Designing a nanobody against an mRNA interferase

Target, an mRNA interferase from Actinomycetes (possibly one domain of it): MRRGEIHLADLGDPVGDEQALARPVLVLSAQPWLDSRPPVVAVVPITRTPGESPTHVEIEPGGSGLAATSYAKCEDLRAISPERLGRHFGIADDVVMTRIELITKRLLGLS

Starting nanobody: QVQLQESGGGLVQAGGSLRLSCAASGNSFSGDQFGWYRQAPGKEREFVAAISFLFRTAYADSVKGRFTISRDNAKNTVYLQMNSLKPEDTAVYYCASDLGDYWGQGTQVTVSS

Predicted complex (target, then binder):
């Protein structure tokens, strides 16, 4: 498992009008942590729904393996068991990762 | 990439039962989520049921208690067991994966009164 990989994840109970049990997530945990066979990994859920939030990061199709323009919701950062990770879609590019890192640092009050 | 083919549709009397199958081919069936959707003439396509790769399930309120979604990872197949069928269940039923990115061609279900 590599940092920046995009997987289908079973995140549990749907919220609101969601009918799907699983949705794409971006793996954000540091690579040394991922290499340690960790009990949980940090992920950022991805949505197809465009939002106006400054904490969303756009991800284009291509290397991401996503079928359409999608949005990483950095404010929805969570830790999940790796057992909840399913299909590997692809990997986010460095520009996307840099944006997510910057926003996540701000959201957590780190620098 | 997933290719989906539905089968098992047909004509059935109200109160009857029918089992739909969705054969999947492509990358990683066991890591994917699948769902059944339906579309009646002149209506929007609606959600029927979903099953995750962890075997968690969800159903539309209109089918709870009557329909059961299941999967067989050894056969790369998703099923929809439809019991206590009503004329309102008449529709083309579609299998879908990856949050609706991949769809089958559909199978017609007709429930006669």
């Amino acid at each position: 498992m590599r940092r920046g990989e995009i997987h289908l994840a079973d995140l549990g109970d749907p919220v609101g009008d969601e009918q799907a049990l699983a949705r794409p997530v971006l793996v954000l945990s540091a690579q040394p942590w991922l290499d340690s066979r960790p009990p949980v990994v940090a992920v950022v859920p991805i949505t197809r729904t465009p939002g106006e939030s400054p904490t969303h990061v756009e991800i284009e199709p291509g290397g991401s393996g996503l079928a359409a323009t999608s949005y990483a919701k950095c404010e929805d950062l969570r830790a999940i068991s790796p057992e909840r990770l399913g299909r590997h879609f692809g990997i986010a590019d460095d520009v996307v990762m840099t944006r997510i890192e910057l926003i996540t640092k701000r959201l957590l009050g780190l620098s | 990439q997933v290719q989906l083919q539905e089968s098992g549709g047909g004509l059935v009397q109200a109160g009857g039962s029918l089992r739909l199958s969705c054969a999947a081919s492509g990358n990683s069936f066991s890591g994917d989520q699948f769902g059944w959707y339906r579309q009646a003439p002149g209506k929007e396509r609606e959600f029927v049921a979903a099953i995750s790769f962890l075997f968690r399930t969800a159903y539309a309120d209109s089918v709870k208690g009557r329909f059961t979604i299941s999967r067989d990872n050894a056969k790369n197949t998703v099923y929809l067991q439809m019991n206590s069928l009503k004329p309102e269940d008449t529709a083309v039923y579609y299998c879908a994966s990856d949050l609706g990115d991949y769809w089958g061609q559909g199978t017609q279900v007709t429930v006669s009164s």

The target site combines a strand surface (L8, A9, P24), the stretch from D10 to A22, the segment from E83 to F89, and loop residues R48 and A67. Numbering runs sequentially along each chain, without an antibody scheme. Every complex here is a computed model, and every binding outcome is a prediction rather than a measurement. Mutations are always in the binder, and each design is compared with the best so far, called the parent sequence.

1. In CDR2, S52 hydrogen-bonds to target D10 and rests against L21. What does S52->N do? Prediction: The mutation stabilizes the complex and enters the parent sequence. N52 keeps both contacts, while binder R56 no longer sits close to target R84. Less repulsion between the arginines may help, but the contacts offer no firm explanation.

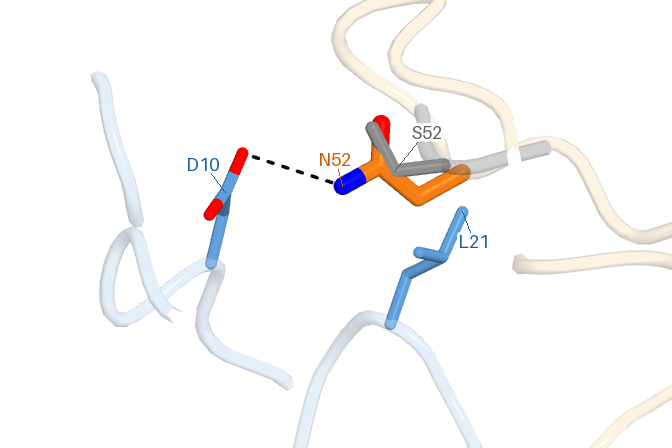
S52->N beside target D10 and L21, with the old side chain gray, the new one orange and target residues blue. Here and below, any dashes link polar atoms that lie close in one sampled model; only those that persist from model to model count as bonds in the text.

2. G31 in CDR1 forms a backbone-to-backbone hydrogen bond with target R87, which Y102 in CDR3 only grazes. How does G31->W + Y102->E fare? Prediction: This pair destabilizes the complex. W31 keeps the bond and meets target G86, and E102 forms a salt bridge with R87. The added contacts do not explain the loss, though tryptophan may be too bulky so near the target backbone.

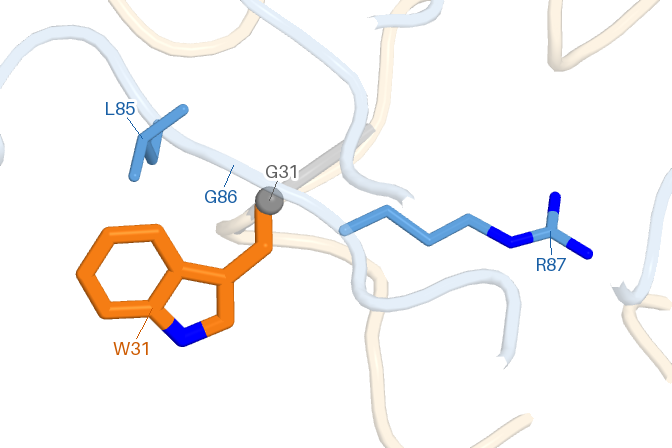
G31->W with target L85, G86 and R87.

3. F53 in CDR2 lies against target L8, A9, R84, L85 and G86, and G31 bonds to the R87 backbone. What follows from G31->A + F53->L? Prediction: The complex is destabilized. A31 keeps the bond and adds contact with G86, but L53 makes only faint contacts. Leucine probably cannot fill the space the ring occupies.

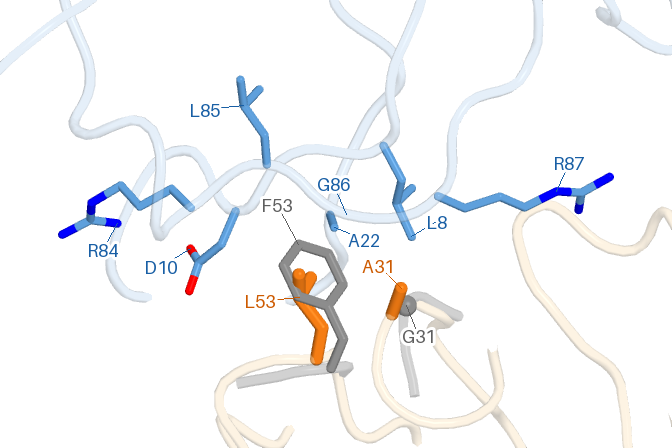
F53->L + G31->A with target L8, D10, A22 and R84 to R87.

4. Near F53 and its patch around target L8 and G86, binder R56 touches target G12 and forms a salt bridge with D10. What about F53->M + R56->H? Prediction: Together they destabilize the complex. M53 reaches target D10 and A22 but loses R84 and L85, and H56 offers D10 only a hydrogen bond. Losing either the ring or the charge could be responsible.

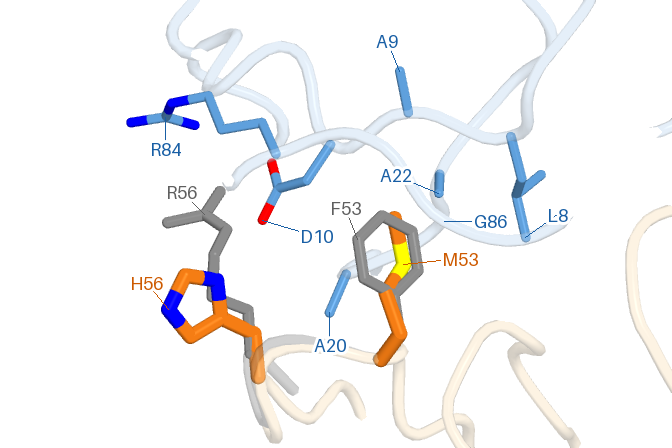
F53->M + R56->H with target L8, A9, D10, A22, R84 and G86.

5. Y102 brushes target R87. What does Y102->E do alone? Prediction: Stability is about unchanged, and the parent sequence stays. E102 finds no lasting partner here. This points to W31 as the likelier liability in design 2.

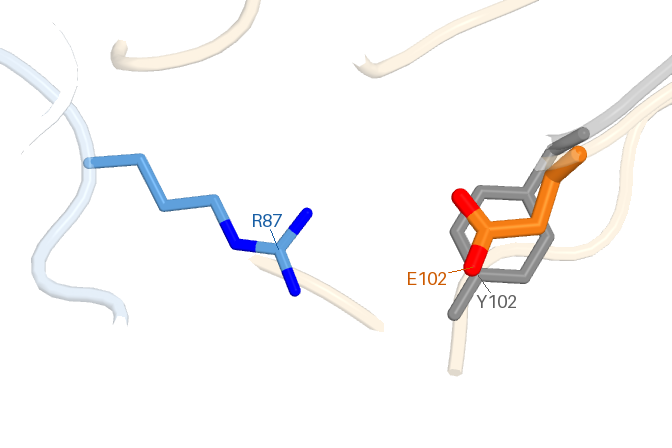
Y102->E near target R87.

6. D32 in CDR1 leans on target R87, and R56 pairs with target D10. What is the effect of D32->N + R56->G? Prediction: The complex is strongly destabilized, and no reliable binding arrangement emerges. Each mutation removes a charge that complements the target, a plausible cause, though their shares cannot be separated.

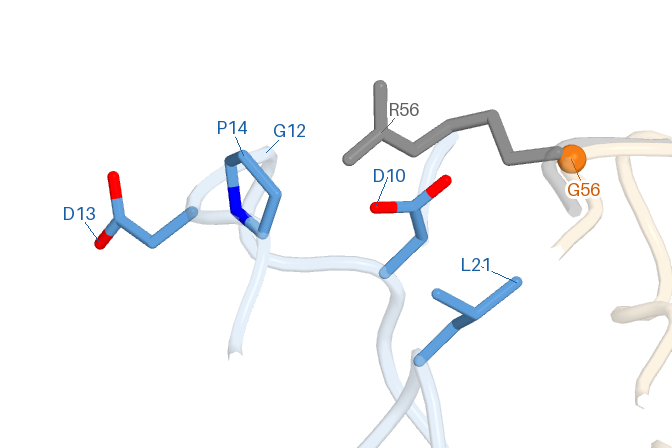
R56->G with target D10, G12, D13, P14 and L21.

7. A58 in CDR2 touches target L21, while G100 in CDR3 has no stable contact. How does A58->K + G100->R compare? Prediction: The pair stabilizes the complex, and both join the parent sequence. K58 still meets L21 and hydrogen-bonds to the backbone of target E18, while R100 skims Q19. Long, positive side chains probably suit this acidic stretch, although neither is tested alone.

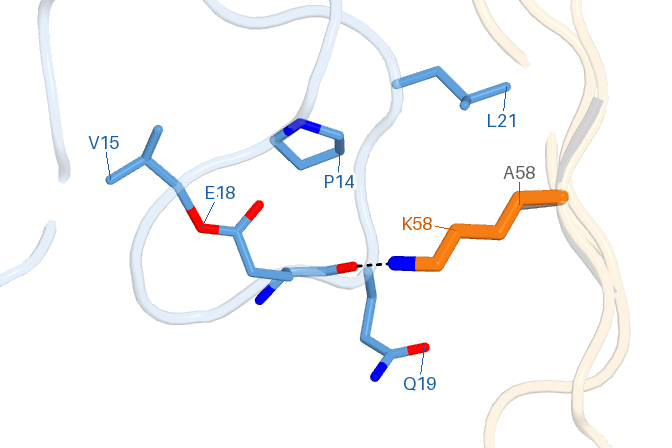
A58->K with target P14, V15, E18, Q19 and L21.

8. G31 bonds to the target R87 backbone, Q33 in CDR1 bonds to the backbones of L21 and A22, and D98 in CDR3 forms a salt bridge with R87. What comes of G31->A + Q33->I + D98->G? Prediction: The combination stabilizes the complex and becomes the parent sequence. A31 nestles against target G86 and R87, I33 trades hydrogen bonds for nonpolar contact with L8, L21 and A22, and G98 gives up the salt bridge. Binder Y37, F47 and N52 gain contacts with target E18, D17 and the L21 backbone, respectively, while K58 loses its E18 bond. The nanobody may be settling into a better overall fit.

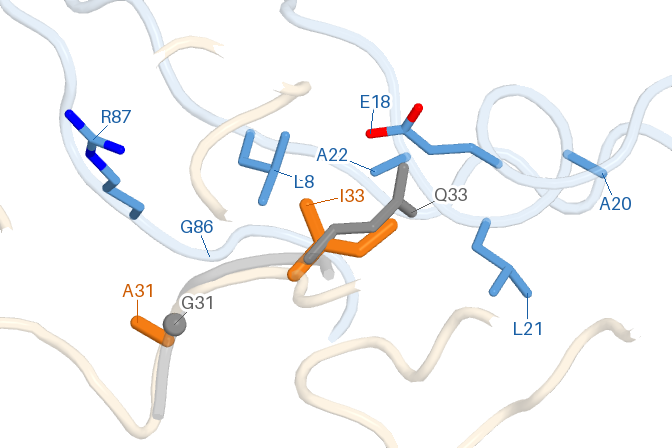
Q33->I + G31->A with target L8, E18, L21, A22, G86 and R87.

9. In CDR3, L99 contacts target L8, A22 and P24, and R100 now forms a salt bridge with E18. What does L99->Y + R100->D do? Prediction: It destabilizes the complex. Y99 loses A22 but reaches target R48, while D100 has no steady partner and binder Y37 loses its bond to E18. Reversing the charge near an acidic residue is a likely cost.

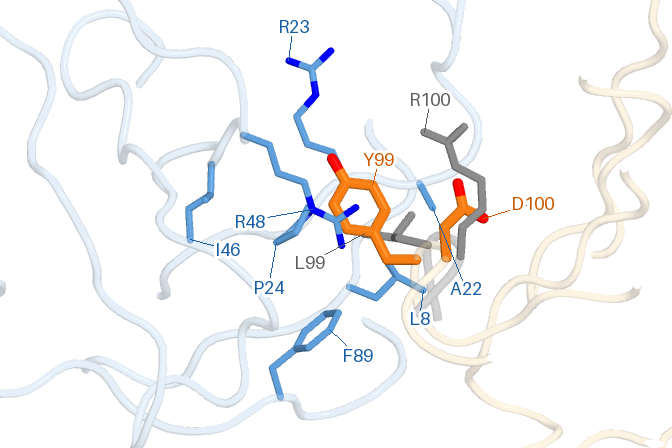
L99->Y + R100->D with target L8, A22, P24, R48 and F89.

10. S28 in CDR1 and Y102 both lightly touch target R87. How does S28->R + Y102->P fare? Prediction: Destabilization results. R28 just reaches target H88, and P102 makes no lasting contact. Binder D101 loses its salt bridge with target R48, and Y37 and R100 lose contacts with E18, suggesting that proline distorts CDR3.

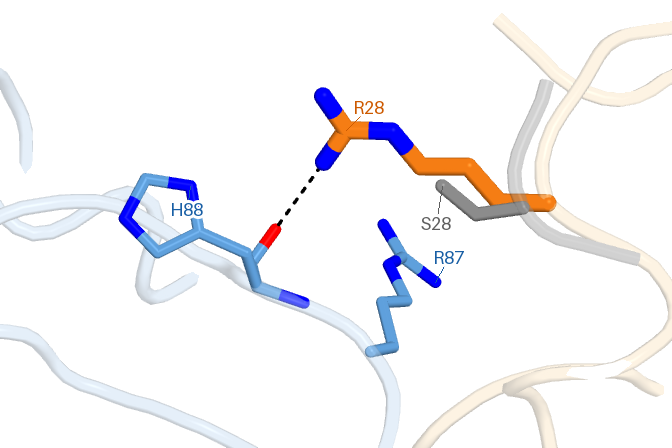
S28->R with target R87 and H88.

11. I33 sits against target L8, L21 and A22, and T57 in CDR2 grazes L21. What about I33->R + T57->M? Prediction: These mutations destabilize the complex. R33 retains only A22, and M57 remains peripheral. A long, charged side chain probably fits this nonpolar patch poorly.

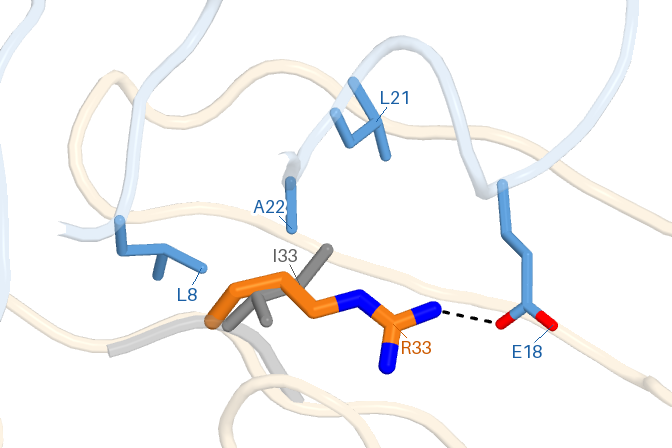
I33->R with target L8, E18, L21 and A22.

12. N52 hydrogen-bonds to target D10 and the L21 backbone, while L99 contacts L8, A22 and P24. What follows from N52->I + L99->W? Prediction: The complex is severely destabilized, leaving its geometry uncertain. Isoleucine cannot make those side-chain hydrogen bonds and tryptophan may crowd its patch, so either could be at fault.

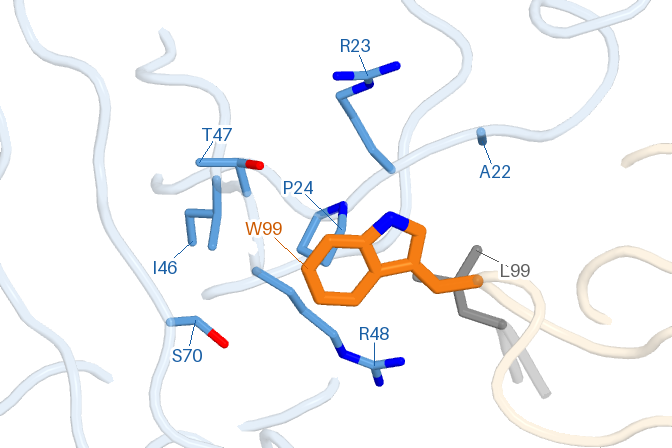
L99->W with target A22, R23, P24, I46 and R48.

13. I33 contacts target L8, L21 and A22. What does the reversion I33->Q do? Prediction: The complex is about as stable as before, so the parent sequence keeps I33. Q33 touches L8 and A22 and bonds to the A22 backbone, perhaps offsetting the lost L21 contact. Isoleucine alone therefore seems unlikely to explain design 8.

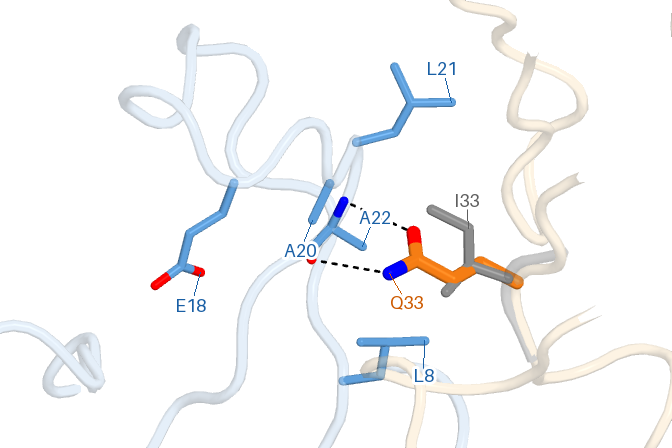
I33->Q with target L8, E18, A20, L21 and A22.

14. I51 in CDR2 brushes target L21, and R100 pairs with E18. How does I51->W + R100->W compare? Prediction: This design greatly destabilizes the complex. W51 gains nothing, and W100 meets target Q19 in place of E18. Binder Y37 and F47 also lose E18 and D17. The missing salt bridge probably matters, and W51 might disturb the nanobody's own fold.

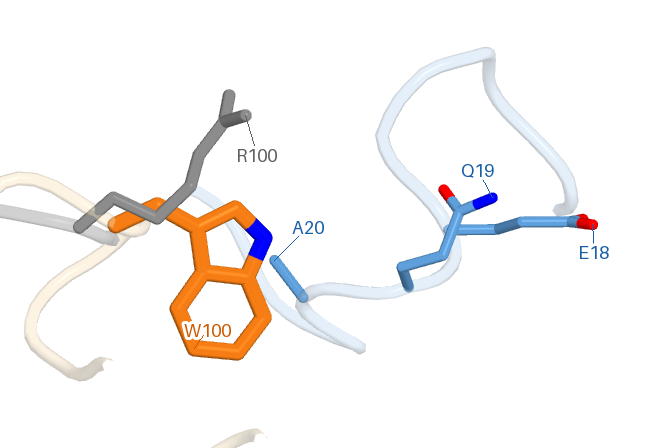
R100->W with target E18, Q19 and A20.

15. L54 in CDR2 rests on target D10, and R100 pairs with E18. What is the effect of L54->Y + R100->I? Prediction: The complex is sharply destabilized, with no dependable model of the interface. Every replacement of R100 has now fared poorly, which suggests its charge matters, but each comes with a second mutation, here a bulkier residue beside D10.

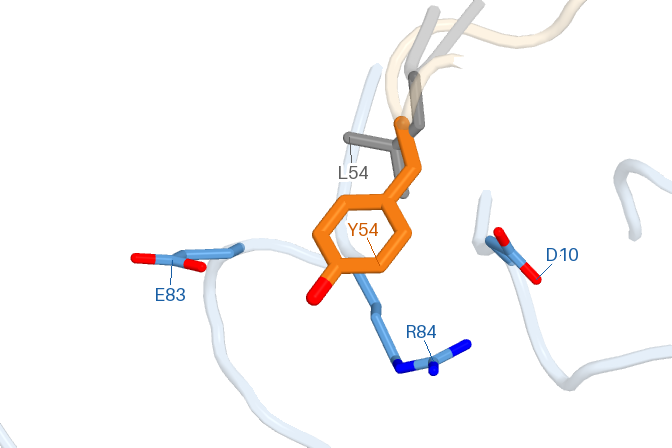
L54->Y with target D10, E83 and R84.

16. A31 touches target G86 and R87 and bonds to the R87 backbone, while Y102 grazes R87. What does A31->G + Y102->E do? Prediction: The pair stabilizes the complex and is kept. G31 preserves the backbone bond, and E102 forms a salt bridge with R87. Unlike in design 5, binder D98 is absent, which may free R87 for E102, though the glycine could also contribute.

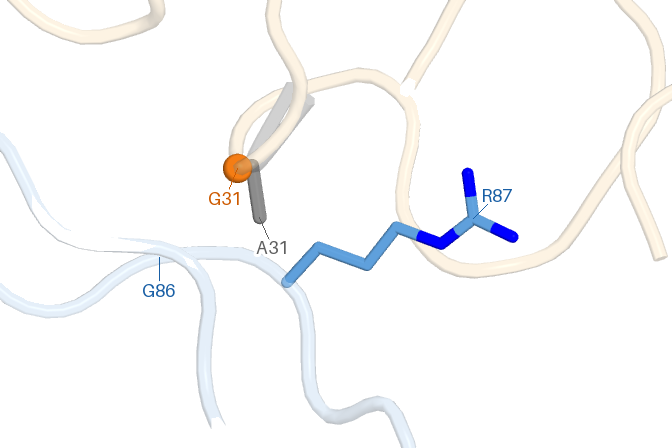
A31->G with target G86 and R87.

Design 16 is the best overall. It carries Q33->I + S52->N + A58->K + D98->G + G100->R + Y102->E and is predicted to form a far more stable complex than the starting nanobody, with a confidently modeled interface.

Final nanobody: QVQLQESGGGLVQAGGSLRLSCAASGNSFSGDIFGWYRQAPGKEREFVAAINFLFRTKYADSVKGRFTISRDNAKNTVYLQMNSLKPEDTAVYYCASGLRDEWGQGTQVTVSS

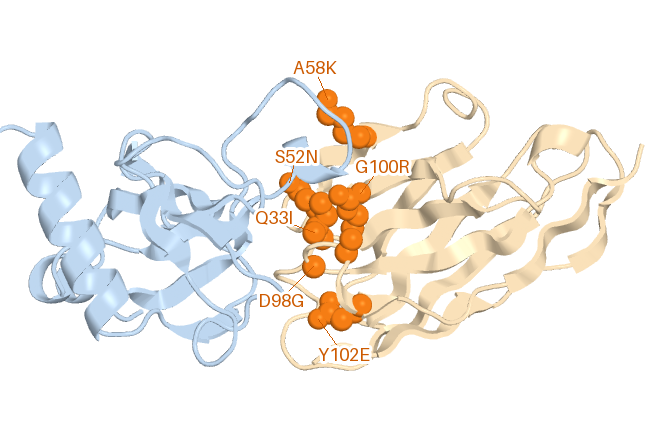
The final complex, with the target pale blue, the binder pale orange and side chains that differ from the start as orange spheres.

The predictions favor a nonpolar center surrounded by matched charges. In the center, binder F53 lays an aromatic ring against target L8, A9 and R84 to G86, L99 covers P24 and F89, and isoleucine or glutamine at position 33 meets L8 and A22. The target's acidic side favors hydrogen-bond donors and positive charges: binder N52 and R56 at D10, K58 along the P14 and G16 backbone, and R100 and Y37 at E18. Its basic side favors acids, with binder D32 and E102 at R87 and D101 at R48, while a small residue at position 31 bonds to the R87 backbone.

The predictions argue against replacing F53 with leucine or methionine, removing the charges at binder positions 32, 56 and 100, or losing the polar side chain at 52. They also disfavor tryptophan at 31, large aromatics at 51, 54 and 99, arginine at 33 and proline at 102. These cautions all come from combined mutations, so each individual effect remains an inference.